Researcher: The residue that stands out on this target is a lysine in a strand, positively charged, with a phenylalanine just after it in the neighbouring loop. The protein is a tRNA_anti-like protein from Bacteroidota, and the sequence may be only one domain of it.
Target: MKYILSLVLLCSFSFSRAQQSVKLEDIASHVGDSVTVTGKVYGMKYFESAKAAPTLINIGAAYPNQLLTVVIYGEDRKRLELDPEKTFADADLSVTGKVELFKGKPQIVVTNKSQLSVLPAKKD
The binder is a 67-residue minibinder.
Starting binder: PLKFSREEIYKEAKKLSEEFSEKEKNEALGGYSGYYFQLLEYSYPDYEEEDIKVLLNFWKELIKENQ

In silico complex, binder last:
């Protein structure tokens, strides 16, 4: 039974492949990767009455020319008590997460506060 | 070309009028229309661009009819 423990340890190595800092303009070449990327917010909208109630945050340019969309679903927005409209207004957003394609465009879905930070909107 | 029938899309447009407030309907008619197009892409992941265009147009017409 001692050899079963060794197999479990080998599975642990899969955690080390996450999270590299990438340039926003390179984001489309990182689909499938977990990355950290920073960019200027060009627009955001909270759709509180829609199914799933997403907040869509467009990075790098306004819709439809955005380089990245950051998606926060309403259940997560409520649970995390986020107010993105105030936190990220006129600021750069740093996001960490898996780069996905949605209808051919890059997105990152946020489910945890640790995935987001604001630059240079640090409070002193 | 459409992936879904116009009848099916129209039925979905009627549902949108039940889901959104009057404020949100006014936003969709006005300067936030592009944001509502983006929302509909997320709400209807199986719809192609032309289906979303028809959906949004049907919904806008329904909103105007009820003003």
């Amino acid at each position: 039974m001692k050899y079963i423990l060794s197999l479990v340890l080998l599975c642990s190595f899969s955690f080390s492949r996450a999270q590299q800092s990438v340039k926003l303009e390179d984001i489309a070449s990182h689909v499938g990767d977990s990355v950290t990327v920073t960019g200027k917010v060009y627009g955001m909208k909270y759709f509180e009455s829609a199914k799933a109630a997403p907040t869509l945050i467009n990075i790098g340019a306004a819709y439809p020319n955005q380089l990245l969309t950051v998606v926060i679903y309403g259940e997560d927005r409520k649970r995390l008590e986020l107010d993105p409209e105030k936190t990220f207004a006129d600021a750069d957003l740093s996001v960490t997460g898996k780069v996905e394609l949605f209808k051919g465009k890059p997105q990152i879905v946020v489910t945890n506060k640790s995935q987001l930070s604001v630059l240079p909107a640090k409070k002193d | 070309p459409l992936k879904f029938s116009r009848e099916e899309i129209y039925k979905e447009a009627k549902k949108l009028s039940e889901e959104f407030s009057e404020k949100e309907k006014n936003e969709a008619l006005g300067g936030y229309s592009g944001y509502y197009f983006q929302l509909l892409e997320y709400s209807y992941p199986d719809y192609e661009e032309e289906d979303i265009k028809v959906l949004l147009n049907f919904w806008k017409e329904l909103i105007k009819e009820n003003q």
How does it meet that lysine?

Modeller: One caution first: every structure and every outcome here is computed by a structure prediction model, and no assay has measured any of it. In the model, the target's Lys45 forms a salt bridge with the binder's Glu27, on helix 2, while binder Tyr32 and Tyr35 pack against it. Target Phe47 meets Tyr36 and Leu39 from helix 3. Further along that helix, Gln38 hydrogen-bonds to target Asn58 and Thr69. The loop after it reaches target Lys103 through the backbone of Tyr44 and Tyr47.

Researcher: Take Glu24Gln with Tyr42Trp. Glu24, on helix 2, hydrogen-bonds to target Ser49. Tyr42, on helix 3, packs against Leu56, Val71 and Phe102 and hydrogen-bonds to Gln107. What happens?

Modeller: The modelled interface deteriorates sharply, so the start remains the best design so far. Neither new side chain can be placed reliably against the target, so the contacts don't explain the drop. Gln24 loses a charge and Trp42 adds bulk, but the pair can't be separated.

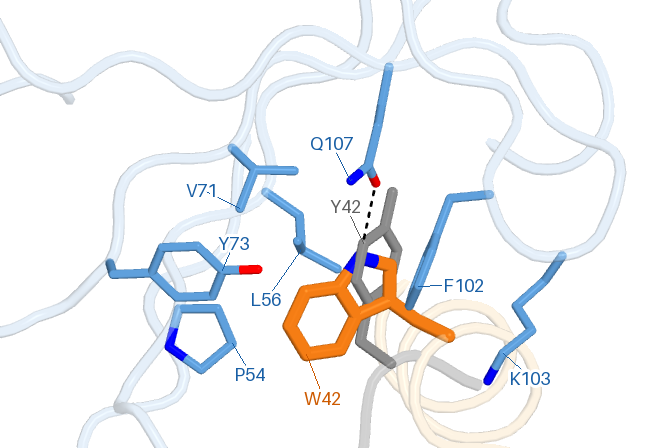
Tyr42Trp near target Leu56, Val71, Phe102 and Gln107, with the old side chain in gray, the new one in orange and the target in blue. In every panel, a dashed line is a polar contact in that particular model; the description keeps to bonds found in a majority of the models.

Researcher: Next is Leu39Met alone. Leu39 sits mid-helix 3, against target Phe47, Ala50 and Pro54.

Modeller: This mutation is predicted to be beneficial, by a plain margin, and the variant becomes the best design so far. Met39 still covers Phe47 and Ala50 but no longer Pro54. Elsewhere, binder Glu12 gains a salt bridge with target Lys51, Tyr36 reaches Lys45, and Tyr42 reaches Tyr73. Methionine is nonpolar like leucine but more flexible, which may let it fit better here.

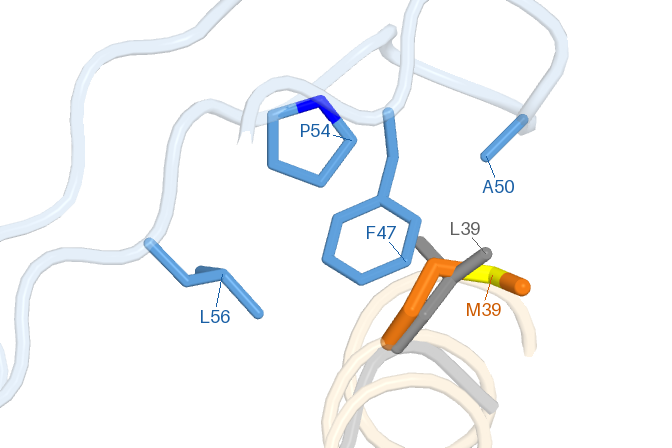
Leu39Met beside target Phe47, Ala50 and Pro54.

Researcher: What about Phe20Trp, Tyr32Phe and Glu41Val together? Phe20, in a loop, packs on Ser49 and Ala50. Tyr32, also in a loop, only grazes Lys45. Glu41, on helix 3, lies against Lys103.

Modeller: The variant is predicted to diminish binding by a large amount, and the Leu39Met design stays in place. The model gives no trustworthy position for any of the new side chains, so blame can't be assigned. One plausible contributor is valine at 41, which puts a nonpolar group where a charged one faced a lysine.

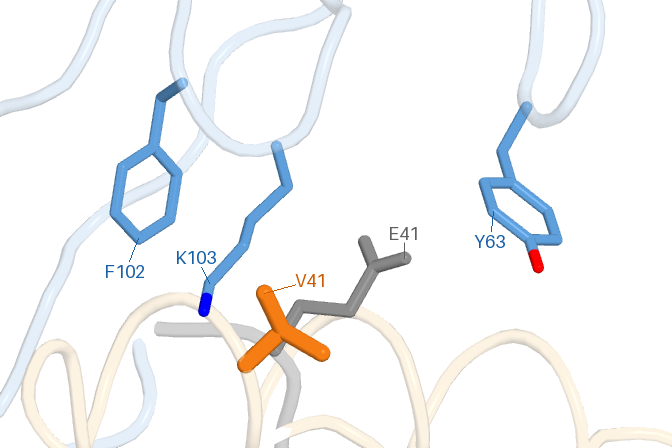
Glu41Val near target Tyr63, Phe102 and Lys103.

Researcher: And Glu19Tyr, Tyr32Phe and Tyr35Gln? Glu19, on helix 1, has only marginal contact with Ser49, and Tyr32 has little more with Lys45. Tyr35, on helix 3, packs against Gly43.

Modeller: The modelled interaction gets much weaker, and the best design so far is unchanged. Yet the contacts look respectable: Gln35 still covers Gly43, and its side chain hydrogen-bonds to the backbone of Met44 and Leu56. Binder Phe37 also picks up Tyr63. Tyr19 adds nothing of note, and Phe32 has no lasting contact. Losing the aromatic ring at 35 may cost more than the new hydrogen bonds return, but the contacts don't settle it.

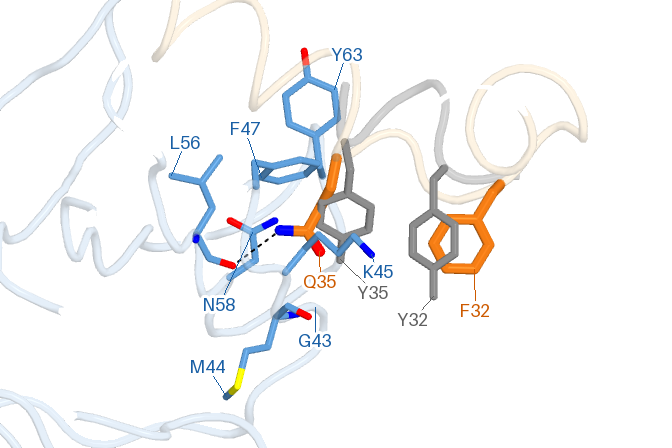
Tyr35Gln and Tyr32Phe near target Gly43, Met44, Lys45 and Leu56.

Researcher: Now Phe20Leu by itself, at the loop position that covers Ser49 and Ala50.

Modeller: A large predicted loss, and it belongs to this mutation alone; the Leu39Met design is kept. Leu20 turns to Phe47 and leaves Ser49 and Ala50. Leu16 and Met39 gain some packing, but the Glu12 salt bridge with Lys51 disappears, as do Tyr35's contact with Gly43 and Tyr36's with Lys45. Leucine is smaller than phenylalanine and has no ring, so it probably can't cover the same patch.

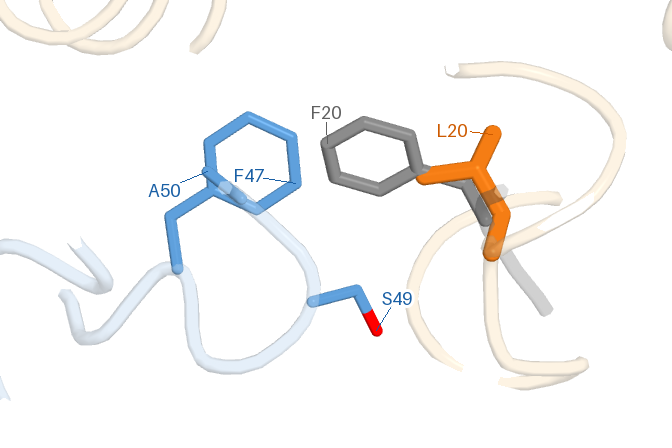
Phe20Leu beside target Phe47, Ser49 and Ala50.

Researcher: Consider Glu24Gln again, this time with Glu41Asp. Glu24 hydrogen-bonds to Ser49, and Glu41 packs on Lys103.

Modeller: The pair is predicted to be strongly deleterious, so it isn't carried forward. Neither replacement settles into a dependable position, which leaves the cause open. Aspartate keeps the negative charge at 41 but is shorter, so reach may matter there.

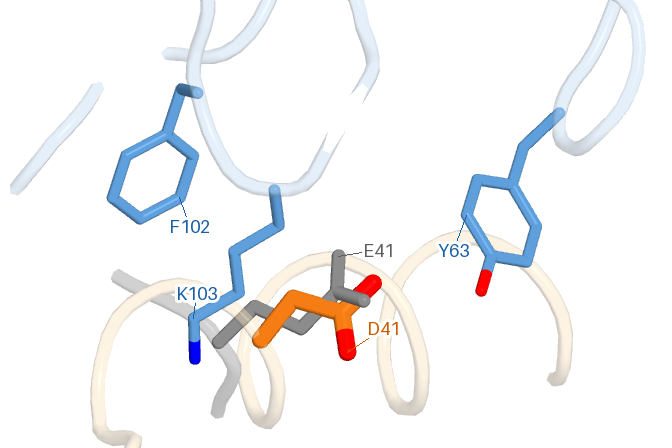
Glu41Asp near target Tyr63, Phe102 and Lys103.

Researcher: Tyr42Val, then, with nothing else changed. Tyr42 touches Leu56, Val71, Tyr73 and Phe102, and both packs on and hydrogen-bonds to Gln107.

Modeller: The modelled interface becomes far worse, and the best design so far holds. Val42 still packs on Leu56, Val71 and Phe102, and adds Pro54, but the whole pose shifts. Phe20 swaps Ser49 and Ala50 for Phe47, and Glu12 loses Lys51. Glu24 now pairs with Lys45, and Ser43 meets Pro54. That wider rearrangement seems a likelier reason than any single contact lost at 42.

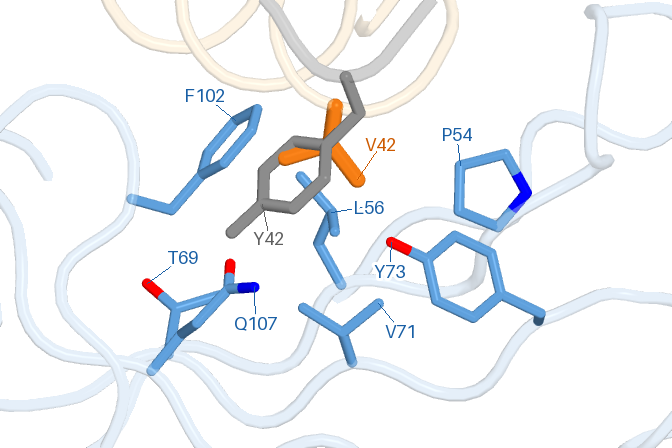
Tyr42Val among target Pro54, Leu56, Val71, Phe102 and Gln107.

Researcher: How does Gln38Asn with Tyr47Phe do? Gln38 packs on Leu56 and Tyr63 and hydrogen-bonds to Asn58 and Thr69. Tyr47, in the loop after helix 3, hydrogen-bonds to Lys103 through its backbone.

Modeller: Predicted binding falls a long way, and the Leu39Met design remains the reference. Neither new residue is positioned with any confidence. Asparagine has glutamine's amide on a shorter side chain, so it may not reach the same partners, though the pair doesn't isolate that effect.

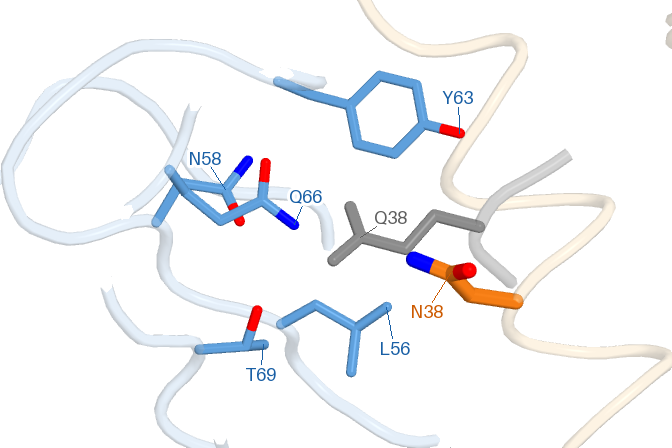
Gln38Asn near target Leu56, Asn58, Tyr63 and Thr69.

Researcher: Gly34Asn and Phe58Leu come next. Gly34, early in helix 3, just brushes Tyr63. Phe58, on helix 4, has no stable contact with the target.

Modeller: The modelled interaction gets plainly stronger, and this variant becomes the best design so far, with Met39 retained. Asn34 now packs on Tyr63, as does Phe37. Glu41 hydrogen-bonds to Tyr63, and its backbone to Lys103. Tyr42 drops Tyr73, and the backbone of Pro45 lets go of Lys103. Leu58 still makes no lasting contact. The likely reason is that asparagine offers a side chain where glycine has none, but the two mutations arrive together.

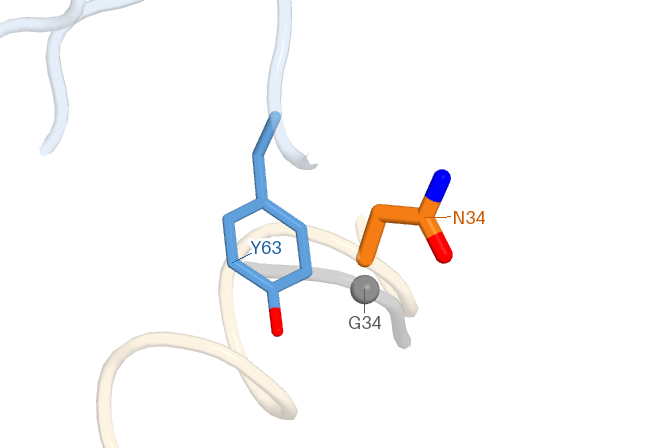
Gly34Asn beside target Tyr63.

Researcher: From there, try Asn34Arg with Glu41Gln. Asn34 packs on Tyr63. Glu41 packs on Lys103, hydrogen-bonds to Tyr63, and bonds to Lys103 through its backbone.

Modeller: The pair is predicted to be neutral, so the best design so far stays as it is. Arg34 keeps its packing on Tyr63 and adds a side-chain hydrogen bond to that residue's backbone. Gln41 preserves all of Glu41's contacts. Tyr35 shifts from Lys45 to Tyr63. Glutamine is as long as glutamate and still polar, which probably explains why the charge at 41 can be spared.

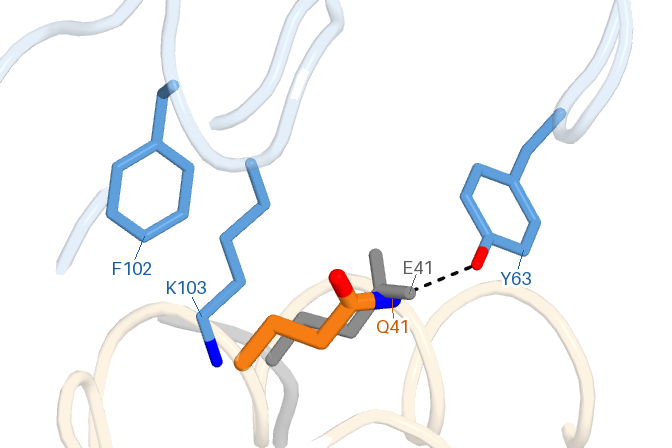
Glu41Gln near target Tyr63, Phe102 and Lys103.

Researcher: Does position 39 accept a charge? Met39Arg replaces the side chain that covers Phe47 and Ala50.

Modeller: It is predicted to be highly deleterious, and Met39 stays. The model finds no reliable place for Arg39. With only this mutation made, the inference is fairly direct: a positive charge suits a nonpolar patch poorly.

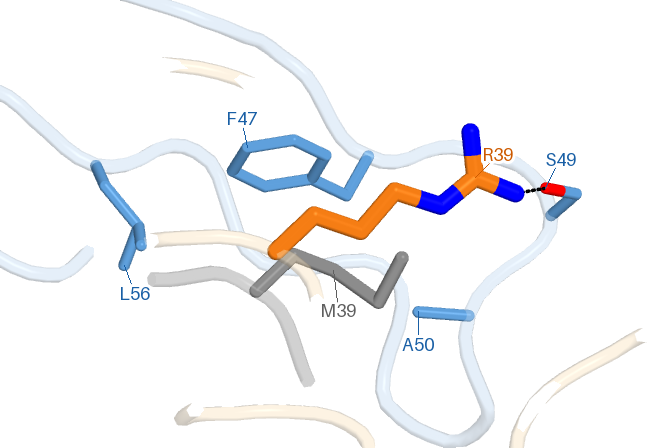
Met39Arg beside target Phe47, Ser49, Ala50 and Leu56.

Researcher: Tyr36Asp is another single mutation. Tyr36 lies on helix 3, against Lys45 and Phe47.

Modeller: The modelled interface deteriorates badly, and the best design so far is untouched. Asp36 has no dependable position. On paper its charge could suit Lys45, but it is small and has no ring to set against Phe47, which is the probable cost.

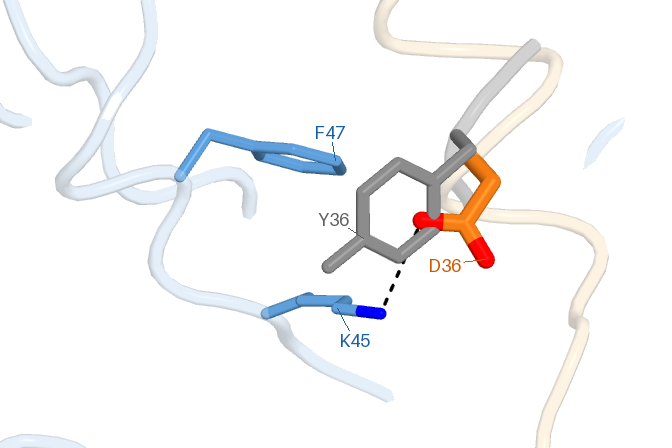
Tyr36Asp near target Lys45 and Phe47.

Researcher: And Glu27Asp with Tyr35Phe? Glu27 holds the salt bridge to Lys45, and Tyr35 packs on the same lysine.

Modeller: No real change is predicted, so neither mutation is carried forward. Asp27 keeps the salt bridge. Phe35 packs on Gly43, Met44, Lys45, Phe47 and Leu56. Around them, contacts trade places: Asn34 loses Tyr63, and Ser43 gains a side-chain hydrogen bond to the backbone of Lys51. Backbone bonding to Lys103 passes from Glu41 and Tyr44 to Pro45. The acid at 27 and the ring at 35 both survive, which may be why the prediction holds steady.

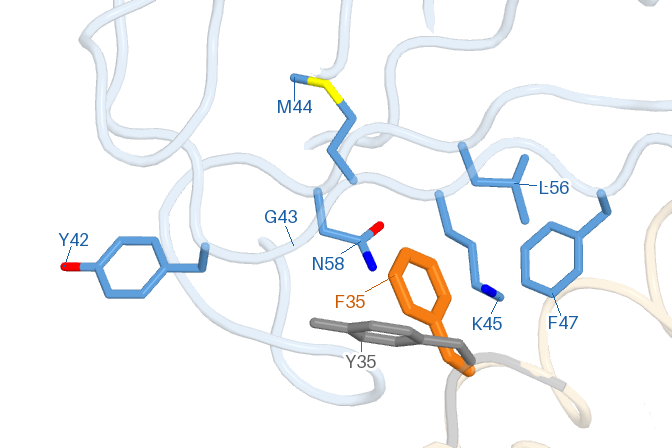
Tyr35Phe among target Gly43, Met44, Lys45, Phe47 and Leu56.

Researcher: Now Tyr32Asp, Tyr42Ser and Ser43Glu together. Tyr32 scarcely meets Lys45. Tyr42 packs on Leu56, Val71 and Phe102 and hydrogen-bonds to Gln107. Ser43, at the end of helix 3, skims Ala50 and Lys51.

Modeller: The trio is predicted to boost binding by a plain margin and becomes the best design so far. Asp32 forms a salt bridge with Lys45. Glu43 packs on Ala50, Lys51 and Ala52, and its side chain hydrogen-bonds to the backbone of Lys51 and Ala52. Ser42 keeps only light contact with Pro54, Tyr73 and Phe102, and Glu41 no longer packs on Lys103. The new polar contacts at 32 and 43 probably outweigh what 42 gives up, though no variant tests them separately.

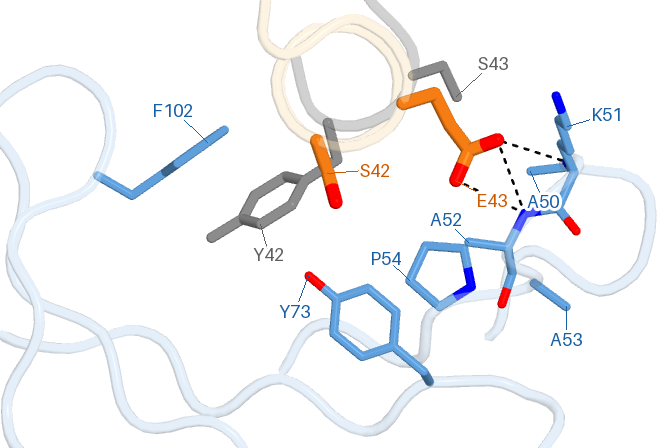
Tyr42Ser and Ser43Glu near target Ala50, Lys51, Ala52, Pro54 and Phe102.

Researcher: On that design, what do Asn34Ile and Glu43Leu do? Asn34 packs on Tyr63, and Glu43 has the packing and backbone hydrogen bonds just described.

Modeller: The modelled interaction gets far weaker, and the design with Asp32, Ser42 and Glu43 is kept. Ile34 still packs on Tyr63, but Leu43 retains only Lys51, and Gln38 loses its hydrogen bond to Thr69. Leucine's side chain can't hydrogen-bond, a likely part of the loss, although Ile34 may share in it.

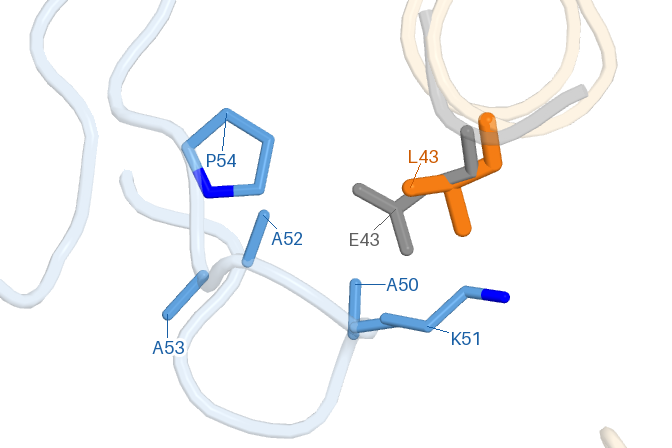
Glu43Leu beside target Ala50, Lys51, Ala52 and Pro54.

Researcher: And Glu27Ala with Gln38Val? Glu27 pairs with Lys45. Gln38 packs on Leu56 and Tyr63 and hydrogen-bonds to Asn58 and Thr69.

Modeller: This variant is predicted to reduce binding heavily, so the best design so far stands. Neither new side chain is placed reliably. Both replacements are nonpolar and can't reproduce the salt bridge or the hydrogen bonds, which is the likeliest reason, with the shares unknown.

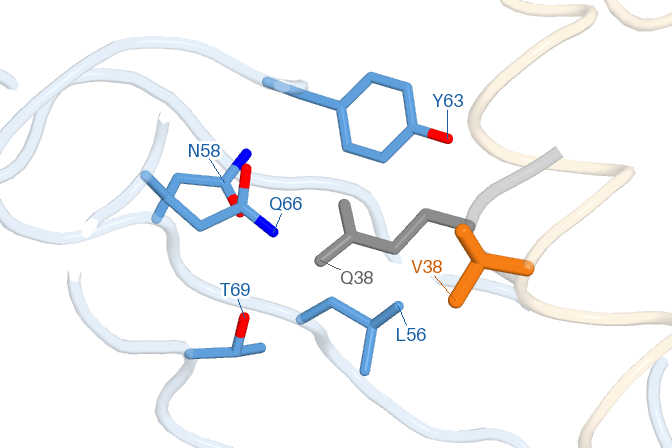
Gln38Val near target Leu56, Asn58, Tyr63 and Thr69.

Researcher: Which design is the overall best, then?

Modeller: The one carrying Tyr32Asp, Gly34Asn, Leu39Met, Tyr42Ser, Ser43Glu and Phe58Leu. It is predicted to be far better than the start, with a confidently modelled interface.
Final binder: PLKFSREEIYKEAKKLSEEFSEKEKNEALGGDSNYYFQMLESEYPDYEEEDIKVLLNLWKELIKENQ

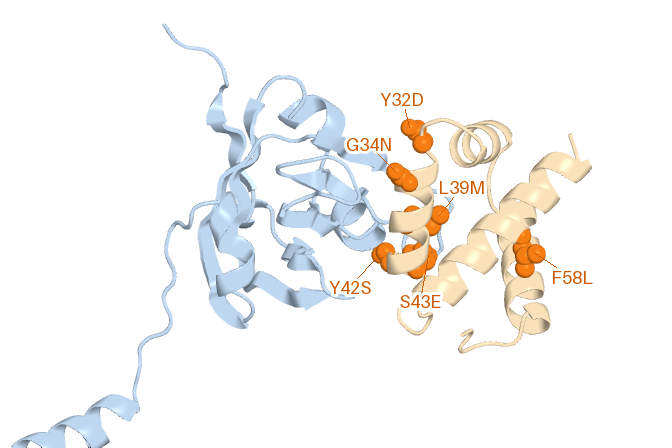
The whole final complex, with the target in pale blue, the binder in pale orange and the side chains that differ from the start as orange spheres.

Researcher: What does this target want from a binder?

Modeller: The predictions favor acids facing Lys45. Position 27 works with glutamate or aspartate, and Asp32 adds a second salt bridge in the final design. Around Phe47, Ser49 and Ala50, they favor phenylalanine at 20, tyrosine at 36 and methionine at 39. Leucine at 20, aspartate at 36 and arginine at 39 each cost a great deal alone. Position 35 seems to need a ring more than a hydroxyl.

Researcher: And the polar positions?

Modeller: Keep Gln38, which serves Asn58 and Thr69; asparagine and valine appear only in variants that fall sharply. Position 41 favors a long polar side chain, glutamate or glutamine. Glu43 suits the loop backbone at Lys51 and Ala52. At 34, asparagine or arginine can cover Tyr63. Keep Glu24 for Ser49, since both variants with glutamine there do badly, though always in company.

Researcher: What remains doubtful?

Modeller: Position 42. Valine alone is heavily penalized and tryptophan appears in a poor pair, yet serine is accepted alongside Asp32 and Glu43. It is safer to treat those three as a set. In general, avoid shortening or greasing the polar contacts, and avoid putting charge on the nonpolar patch. Whether any of these designs truly binds is still unknown.